The starting design is a 114-residue nanobody modelled against a bacterial DUF2442 domain-containing protein. All structures and binding outcomes here are computed, and none has been measured.

Target sequence: MQLKVEKDKVRVLVYLKDFKVRGTLYILPNSRLSDNLSFTSKKTDFLPLTDCEILFNDGNVKKVEFVLVQIASIIMIHEDK

Starting design: QVQLVETGGGLVQPGGSLRLSCTASGFLSSNTFMTWYRQAPGKQRELVAVILLGNGLPNYTDSVRGRFTISRDNTKNMVYLQMNSLKPEDTAVYYCNVWLSNSWGQGTQVTVSS

This is the structural model for those sequences.
Amino acid sequence: MQLKVEKDKVRVLVYLKDFKVRGTLYILPNSRLSDNLSFTSKKTDFLPLTDCEILFNDGNVKKVEFVLVQIASIIMIHEDK
Amino acid sequence: QVQLVETGGGLVQPGGSLRLSCTASGFLSSNTFMTWYRQAPGKQRELVAVILLGNGLPNYTDSVRGRFTISRDNTKNMVYLQMNSLKPEDTAVYYCNVWLSNSWGQGTQVTVSS
Repeated sequence: MQLKVEKDKVRVLVYLKDFKVRGTLYILPNSRLSDNLSFTSKKTDFLPLTDCEILFNDGNVKKVEFVLVQIASIIMIHEDK
Repeated sequence: QVQLVETGGGLVQPGGSLRLSCTASGFLSSNTFMTWYRQAPGKQRELVAVILLGNGLPNYTDSVRGRFTISRDNTKNMVYLQMNSLKPEDTAVYYCNVWLSNSWGQGTQVTVSS
């Protein structure tokens, strides 16, 4: 019987053309963010984030429980400490 | 590795409903997403819906939002797609998958036609 890969959580800030998304990204255990993003981009078009805040350029913030981010739209992403 | 079997497809009239089932063999982590994709002839496979197994939070592509509902029953290792208000453009083979898995099942055909 083959077990499913467990995933860890990391908080990230994702930069898009007109706004940012702060949220929880699920990654492979003990892996670097960059390695996971390279792996994910080869497998799917979207990046699921949970417990998100959408940060608009005017300073408004909207809380959203689940965001699907189109990977091709991401300008930059980093851990949010 | 988890194996997934899709069932519940069929022929239905516009405006009708179908419920698809995805049965998983093996263990599924609560920190994983289950997805439904669909592929119509001559088109790329497209995301339909996604659910985080641990808490049941769903999301949908815009073309199905408000008409389709993804849900899960972790005690039965099942994920469902309730499809209401079906349109001819929903005609496709529907696949469930564990997010980032290499394994795809054979899918289940949904045909919406009068």

Residues are numbered sequentially along each chain, without an antibody scheme. The binder sits mainly on the target's strands and neighbouring loops. In CDR1, F33 lies against target Y26, P48, T50 and F66, while N31 hydrogen-bonds to the backbone of target K7. In CDR2, V50, L57 and N59 gather around target F66. Framework residues Y37 and L47 meet target F46, and CDR3 residues W99, L100 and N102 reach the target stretch from F39 to P48. This is the first working design, and every substitution is in the binder.

## Design 1

Problem: Do L28→D and V50→W make the nanobody a weaker binder?

Solution: Yes, it is predicted to be far weaker, and neither is kept. L28 in CDR1 has no steady target contact, whereas V50 rests on target F66 and L68. Tryptophan may be too large for that hydrophobic spot, but the variant has no reliable pose and the two effects cannot be separated.

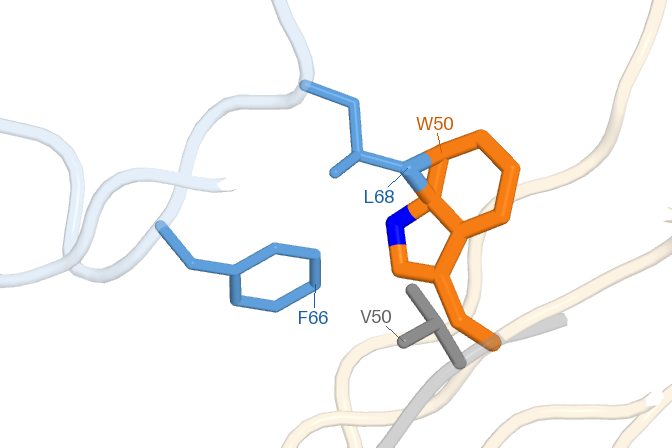
V50→W beside target F66 and L68, with the old side chain gray, the new one orange and target residues blue. The close-ups each come from a single predicted structure, whose polar contacts are dashed; the text follows the consensus of the predictions, so the two can differ.

## Design 2

Problem: Would P58→T with L100→G make binding worse or better?

Solution: Better, by prediction, and this becomes the working design. Binder position 58 only grazes target F66 with either residue. L100 lies against target F39, T40 and K43, while glycine just brushes target K43 and T44. Binder N102 loses its hydrogen bond to target K43, but binder Y37 gains one to target D45, and binder W99 gains bonds to target T44 and the F46 backbone. Glycine may let CDR3 settle more closely, though neither substitution is tested alone here.

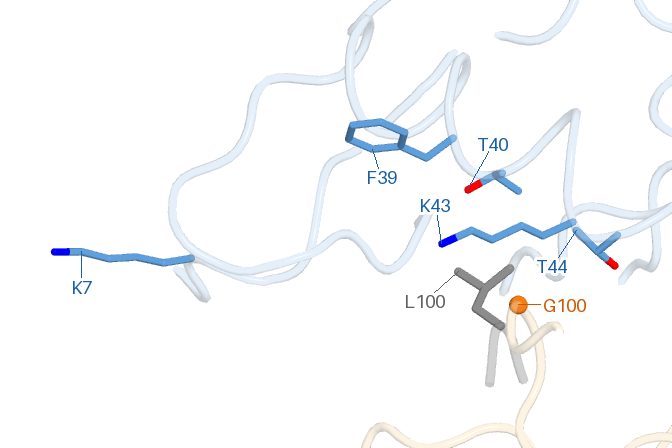
L100→G with target F39, T40, K43 and T44.

## Design 3

Problem: Relative to the working design, is the S101→E variant a tighter or a looser binder?

Solution: Much looser in the model, so serine stays. S101 in CDR3 makes only glancing contact with target K43. Glutamate might seem a natural partner for that lysine, yet the variant cannot be placed with confidence. The contacts do not explain so large a loss.

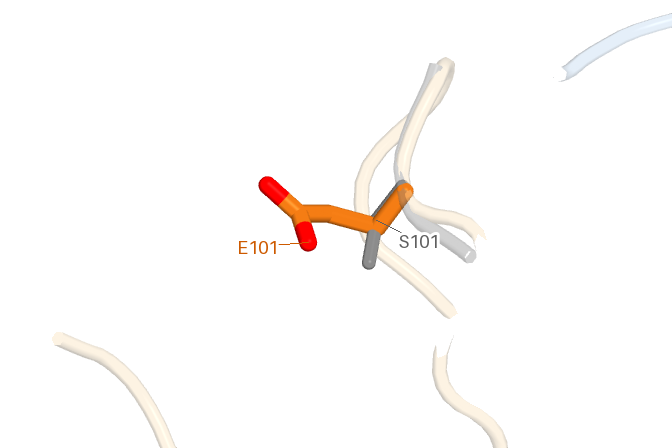
S101→E laid onto the working design's pose, with no target residue close enough to draw.

## Design 4

Problem: Does G100→R improve or worsen binding?

Solution: It greatly worsens predicted binding, and glycine is retained. G100 sits lightly beside target K43 and T44, and arginine leaves no dependable pose. A long, positive side chain may be unwelcome near the lysine, or the loop may need glycine's flexibility.

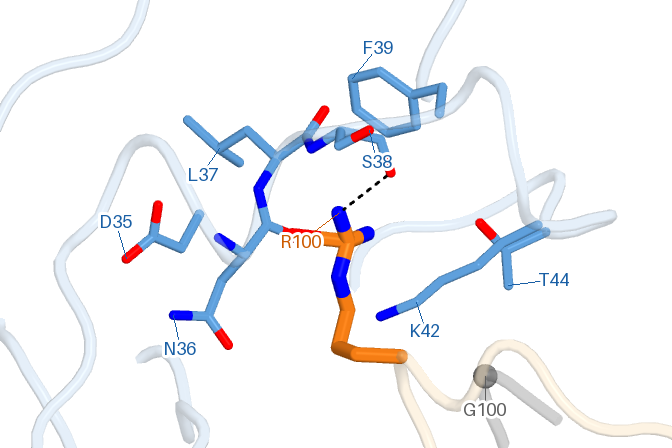
G100→R with target residues including D35, N36, F39 and T44.

## Design 5

Problem: Might T35→W together with N59→V weaken binding?

Solution: Yes, binding is computed to be much weaker, and both are dropped. T35 in CDR1 touches target F46. N59 in CDR2 hydrogen-bonds to the backbone of target F66 and lies against F66 and L68. The variant finds no convincing placement. Tryptophan may crowd the interface and valine's side chain cannot make the hydrogen bond, so either could be responsible.

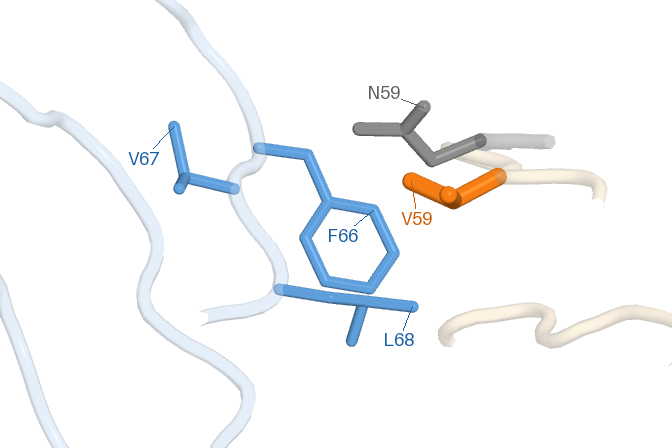
N59→V with target F66, V67 and L68.

## Design 6

Problem: Hypothetically, would F33→Y and N102→W make the nanobody worse or better at binding?

Solution: Better, according to the prediction, and both carry forward. Like phenylalanine, Y33 holds a ring against target Y26, P48 and F66, but it also touches target L25 and hydrogen-bonds to the backbone of target Y26 and P48. W102 leans on target K43, as the asparagine does. Binder N31 also gains bonds to the backbone of target D8 and I27. The tyrosine hydroxyl plausibly suits a site where backbone polar groups border a hydrophobic patch, although this pair cannot apportion the credit.

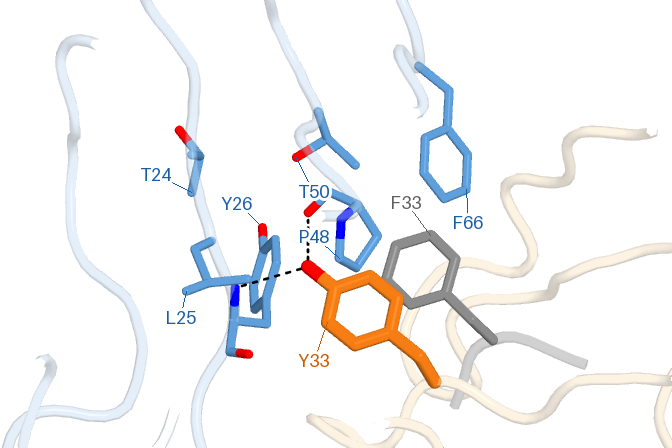
F33→Y with target L25, Y26, P48, T50 and F66.

## Design 7

Problem: Compared with the working design, does the N31→L variant bind more tightly or more loosely?

Solution: Far more loosely, as modelled, so asparagine remains. N31 bonds to the backbone of target D8 and I27, whereas leucine keeps only the contact with target Y26. The pose shifts and other contacts go, including binder T35 against target F46. Leucine is similar in size but nonpolar, which suggests that hydrogen bonding is what matters here.

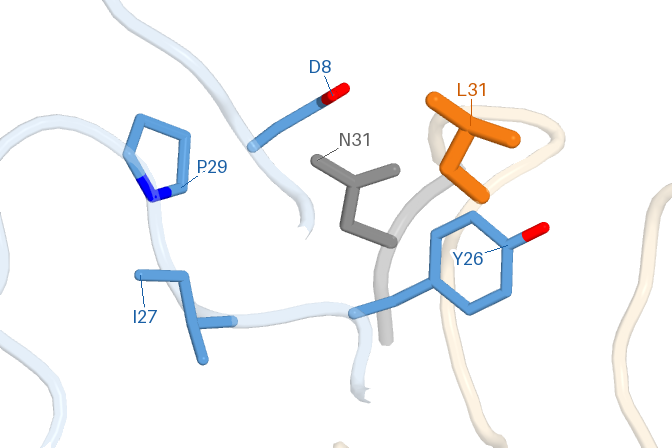
N31→L with target D8, Y26, I27 and P29.

## Design 8

Problem: Can you tell whether T58→P improves or worsens binding?

Solution: It improves predicted binding, so the original proline returns to the working design. Both residues merely skim target F66, and direct contact does not explain the gain. The pose shifts: binder N31 trades its bonds to the target backbone for one to the side chain of target D8, and binder Y33 now bonds to the backbone of target T24 and T50. Proline may help by stiffening CDR2. This also hints that L100→G drives the gain in design 2, though the background differs.

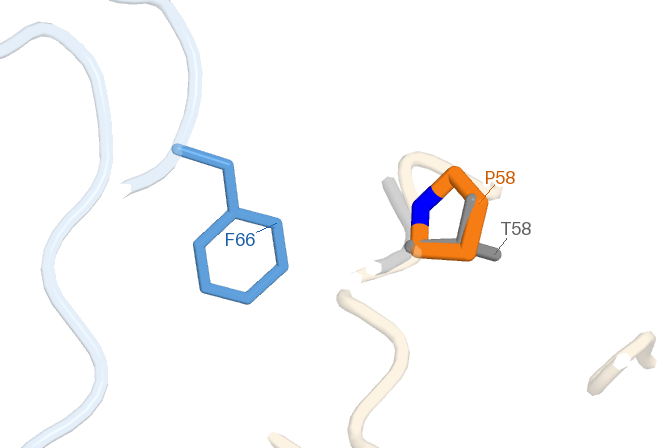
T58→P beside target F66.

## Design 9

Problem: Is the binder weaker with S29→R and Y33→F?

Solution: Yes, far weaker by prediction, and the pair is set aside. S29 in CDR1 hardly reaches target D8, while Y33 hydrogen-bonds to target T24 and T50. No trustworthy pose emerges. Losing the hydroxyl, adding a bulky charge, or both could account for this.

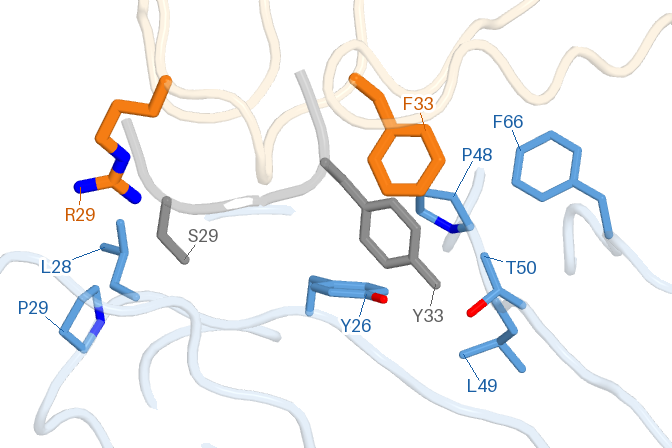
Y33→F and S29→R with target residues including Y26, L28, P48, T50 and F66.

## Design 10

Problem: Would Y33→F alone make binding worse or better?

Solution: Worse in the model, so tyrosine stays. Phenylalanine still covers target Y26, P48, T50 and F66, but cannot hydrogen-bond to target T24 or T50. The pose shifts, and binder N31 lets go of target D8, although binder W99 gains contacts with target T44 and F46. This comparison isolates the hydroxyl as useful. The larger loss in design 9 suggests that S29→R carries its own cost.

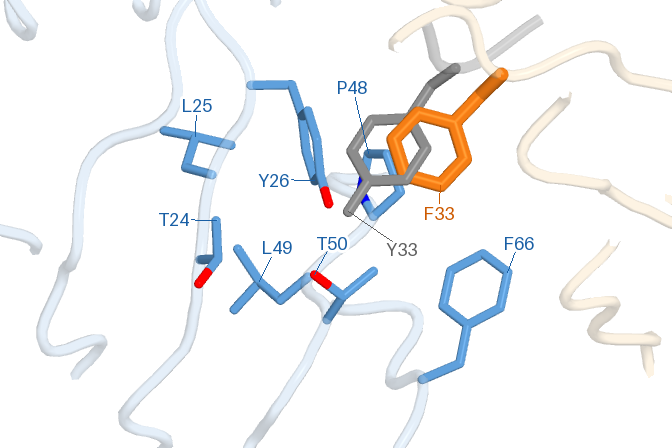
Y33→F with target T24, Y26, P48, T50 and F66.

## Design 11

Problem: Against the working design, is the variant with Y33→I and W99→I tighter or looser?

Solution: It is expected to be much looser and is not adopted. W99 nestles against target L25, N36, L47 and P48 and hydrogen-bonds to the backbone of target F46. Binder Y33 likewise combines packing with hydrogen bonds. With isoleucines there is no reliable pose, perhaps because both positions lose a broad ring and a polar group at once.

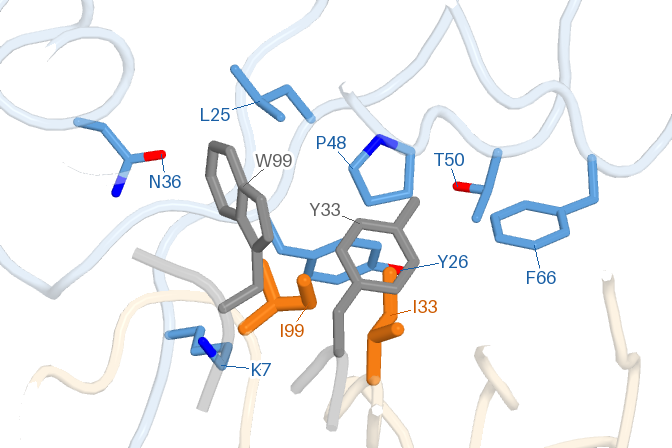
W99→I and Y33→I with target residues including L25, Y26, N36, P48 and F66.

## Design 12

Problem: Does Y33→K help or harm binding?

Solution: It severely harms computed binding, and the working design stands. The tyrosine ring lies among target L25, Y26, P48 and F66, whereas the lysine variant cannot be confidently positioned. Lysine can donate hydrogen bonds, but its charge and flexible chain probably suit this largely nonpolar site poorly.

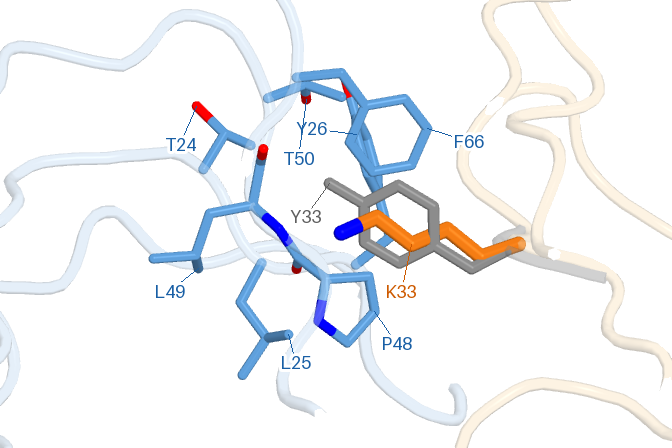
Y33→K laid onto the working design's pose, with target Y26, P48, T50 and F66.

## Design 13

Problem: Might Y33→F with W99→F give a weaker binder?

Solution: Yes, a far weaker one is predicted, and neither is kept. F33 retains most of the packing but lacks the hydroxyl's bonds. F99 touches target F46, L47 and P48, but no longer reaches target L25 or N36 or bonds to the backbone. Binder Q44 also loses target S41, and binder Y37 its packing against target D45. Since Y33→F alone costs less, tryptophan's larger ring and its NH group appear to matter.

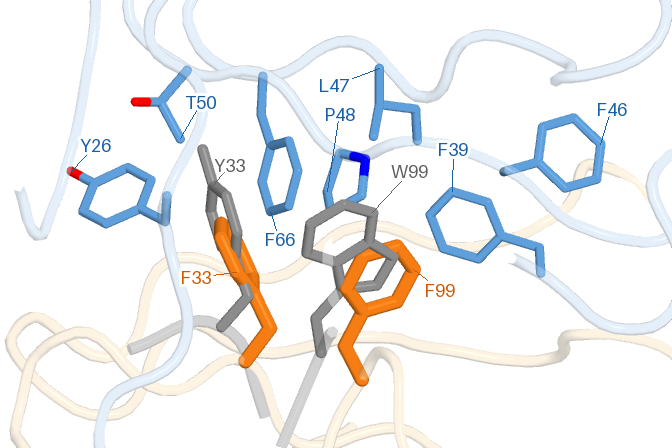
Y33→F and W99→F with target Y26, F46, L47, P48, T50 and F66.

## Design 14

Problem: Supposing N59→M is made, is binding worse or better?

Solution: Much worse, as computed, so asparagine is retained. Methionine still lies against target F66 and L68, but the hydrogen bond to the target F66 backbone disappears, as does the contact between binder Q44 and target S41. Hydrophobic packing apparently cannot replace that bond to the strand.

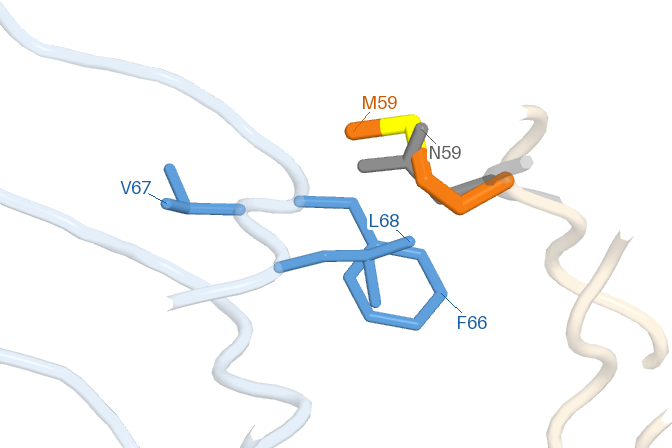
N59→M with target F66, V67 and L68.

## Design 15

Problem: Relative to the working design, do Y33→V and P58→L tighten or loosen binding?

Solution: They greatly loosen predicted binding and are discarded. Valine lacks the ring and hydroxyl that Y33 presents to target P48 and T50. P58 scarcely meets target F66, but may shape CDR2. The variant has no credible pose, and the loss cannot be assigned to either substitution.

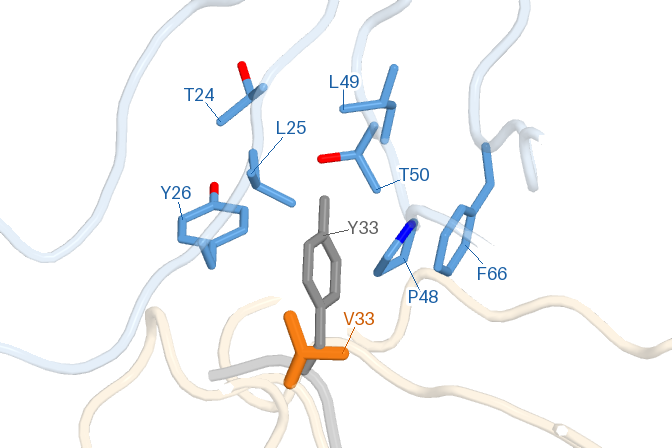
Y33→V laid onto the working design's pose, with target Y26, P48, T50 and F66.

## Design 16

Problem: Can you say whether Y33→H with L52→W improves or worsens binding?

Solution: The pair sharply worsens modelled binding and is not carried forward. Binder Y33 and L52 both touch target Y26, and the variant's placement is uncertain. Histidine may be too short to reproduce tyrosine's hydrogen bonds, while tryptophan in CDR2 may crowd their shared neighbour.

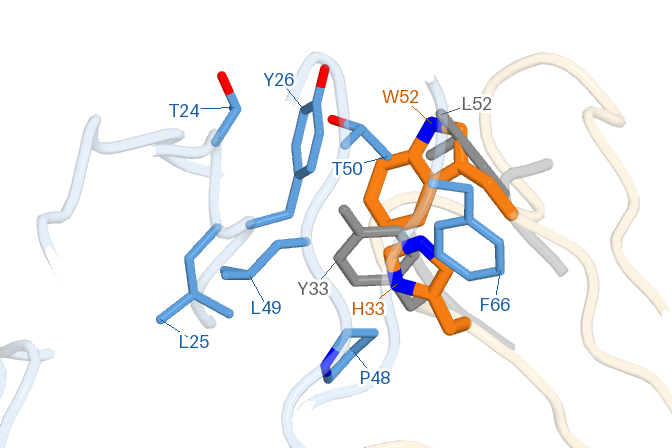
Y33→H and L52→W with target T24, Y26, P48, T50 and F66.

## Design 17

Problem: Does N59→Y make this a weaker binder?

Solution: Yes, it is predicted to be weaker, so N59 stays. Tyrosine keeps the packing against target F66 and L68 but loses the backbone hydrogen bond. The pose shifts, binder N31 changes partners, and binder Y33 loses its bonds to the backbone of target T24 and T50. The short amide again seems the better fit, though the contacts do not explain why tyrosine costs less than methionine.

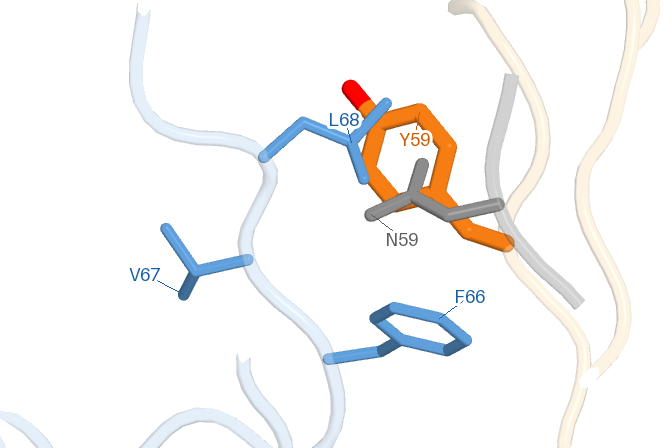
N59→Y with target F66, V67 and L68.

## Design 18

Problem: Would L57→I and W99→F leave binding worse or better?

Solution: Far worse by prediction, and the working design is unchanged. L57 in CDR2 rests on target E65 and F66, and W99 bonds to the backbone of target F46. The variant yields no dependable pose. Losing tryptophan is a likely contributor, as in design 13, but isoleucine's different branching may also count.

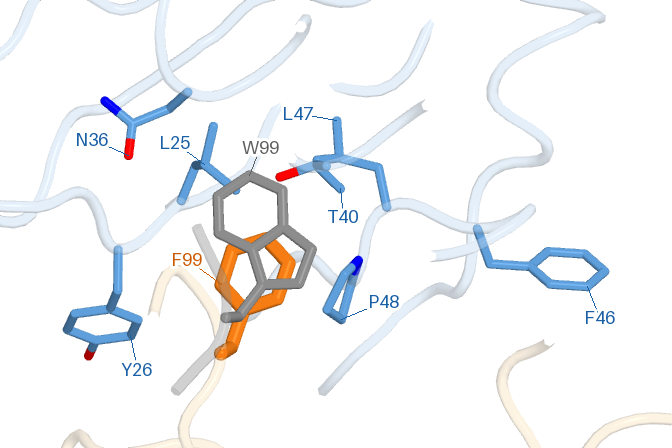
W99→F with target L25, N36, F46, L47 and P48.

## What this target wants from a binder

The best overall is design 8, which differs from the start by F33→Y, L100→G and N102→W. It is predicted to bind far better than the starting design, with a confidently modelled interface.

Final sequence: QVQLVETGGGLVQPGGSLRLSCTASGFLSSNTYMTWYRQAPGKQRELVAVILLGNGLPNYTDSVRGRFTISRDNTKNMVYLQMNSLKPEDTAVYYCNVWGSWSWGQGTQVTVSS

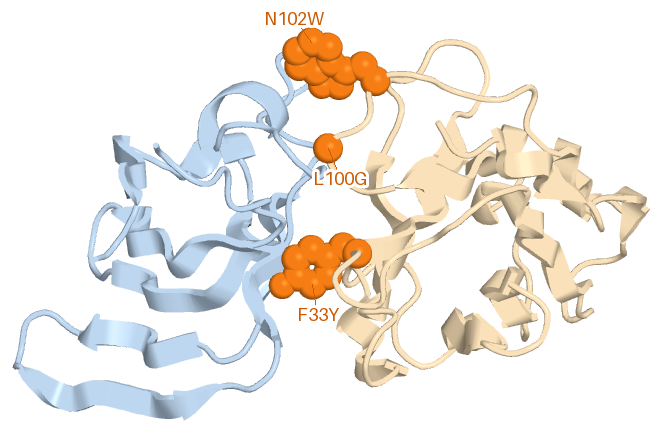
The whole final complex, with the target pale blue, the binder pale orange and the side chains that differ from the start as orange spheres.

The predictions favor side chains that both pack against the target and hydrogen-bond to it, often to its backbone. Binder position 33 does best with tyrosine, whose ring covers target Y26, P48 and F66 while its hydroxyl reaches target T24 and T50. Binder position 99 appears to want tryptophan, which lies against target P48 and bonds to the F46 backbone. Asparagine is favored at binder positions 31 and 59, bonding to target D8 and the F66 backbone respectively.

Around these, binder L47, V50, L52 and L57 supply hydrophobic contact, and framework residues Y37, Q44, R45 and L47 hydrogen-bond to the target loop from S41 to D45. The models prefer proline at binder position 58 and glycine at 100, possibly for loop shape. Binder W102 ends up against target F39, but its own contribution is untested.

The predictions argue against removing the hydrogen-bonding groups at binder positions 31, 33, 59 and 99, even when packing survives, and against arginine at 100, glutamate at 101 and probably arginine at 29. Tryptophan at binder position 35, 50 or 52 also looks risky, though each is tested only alongside another substitution.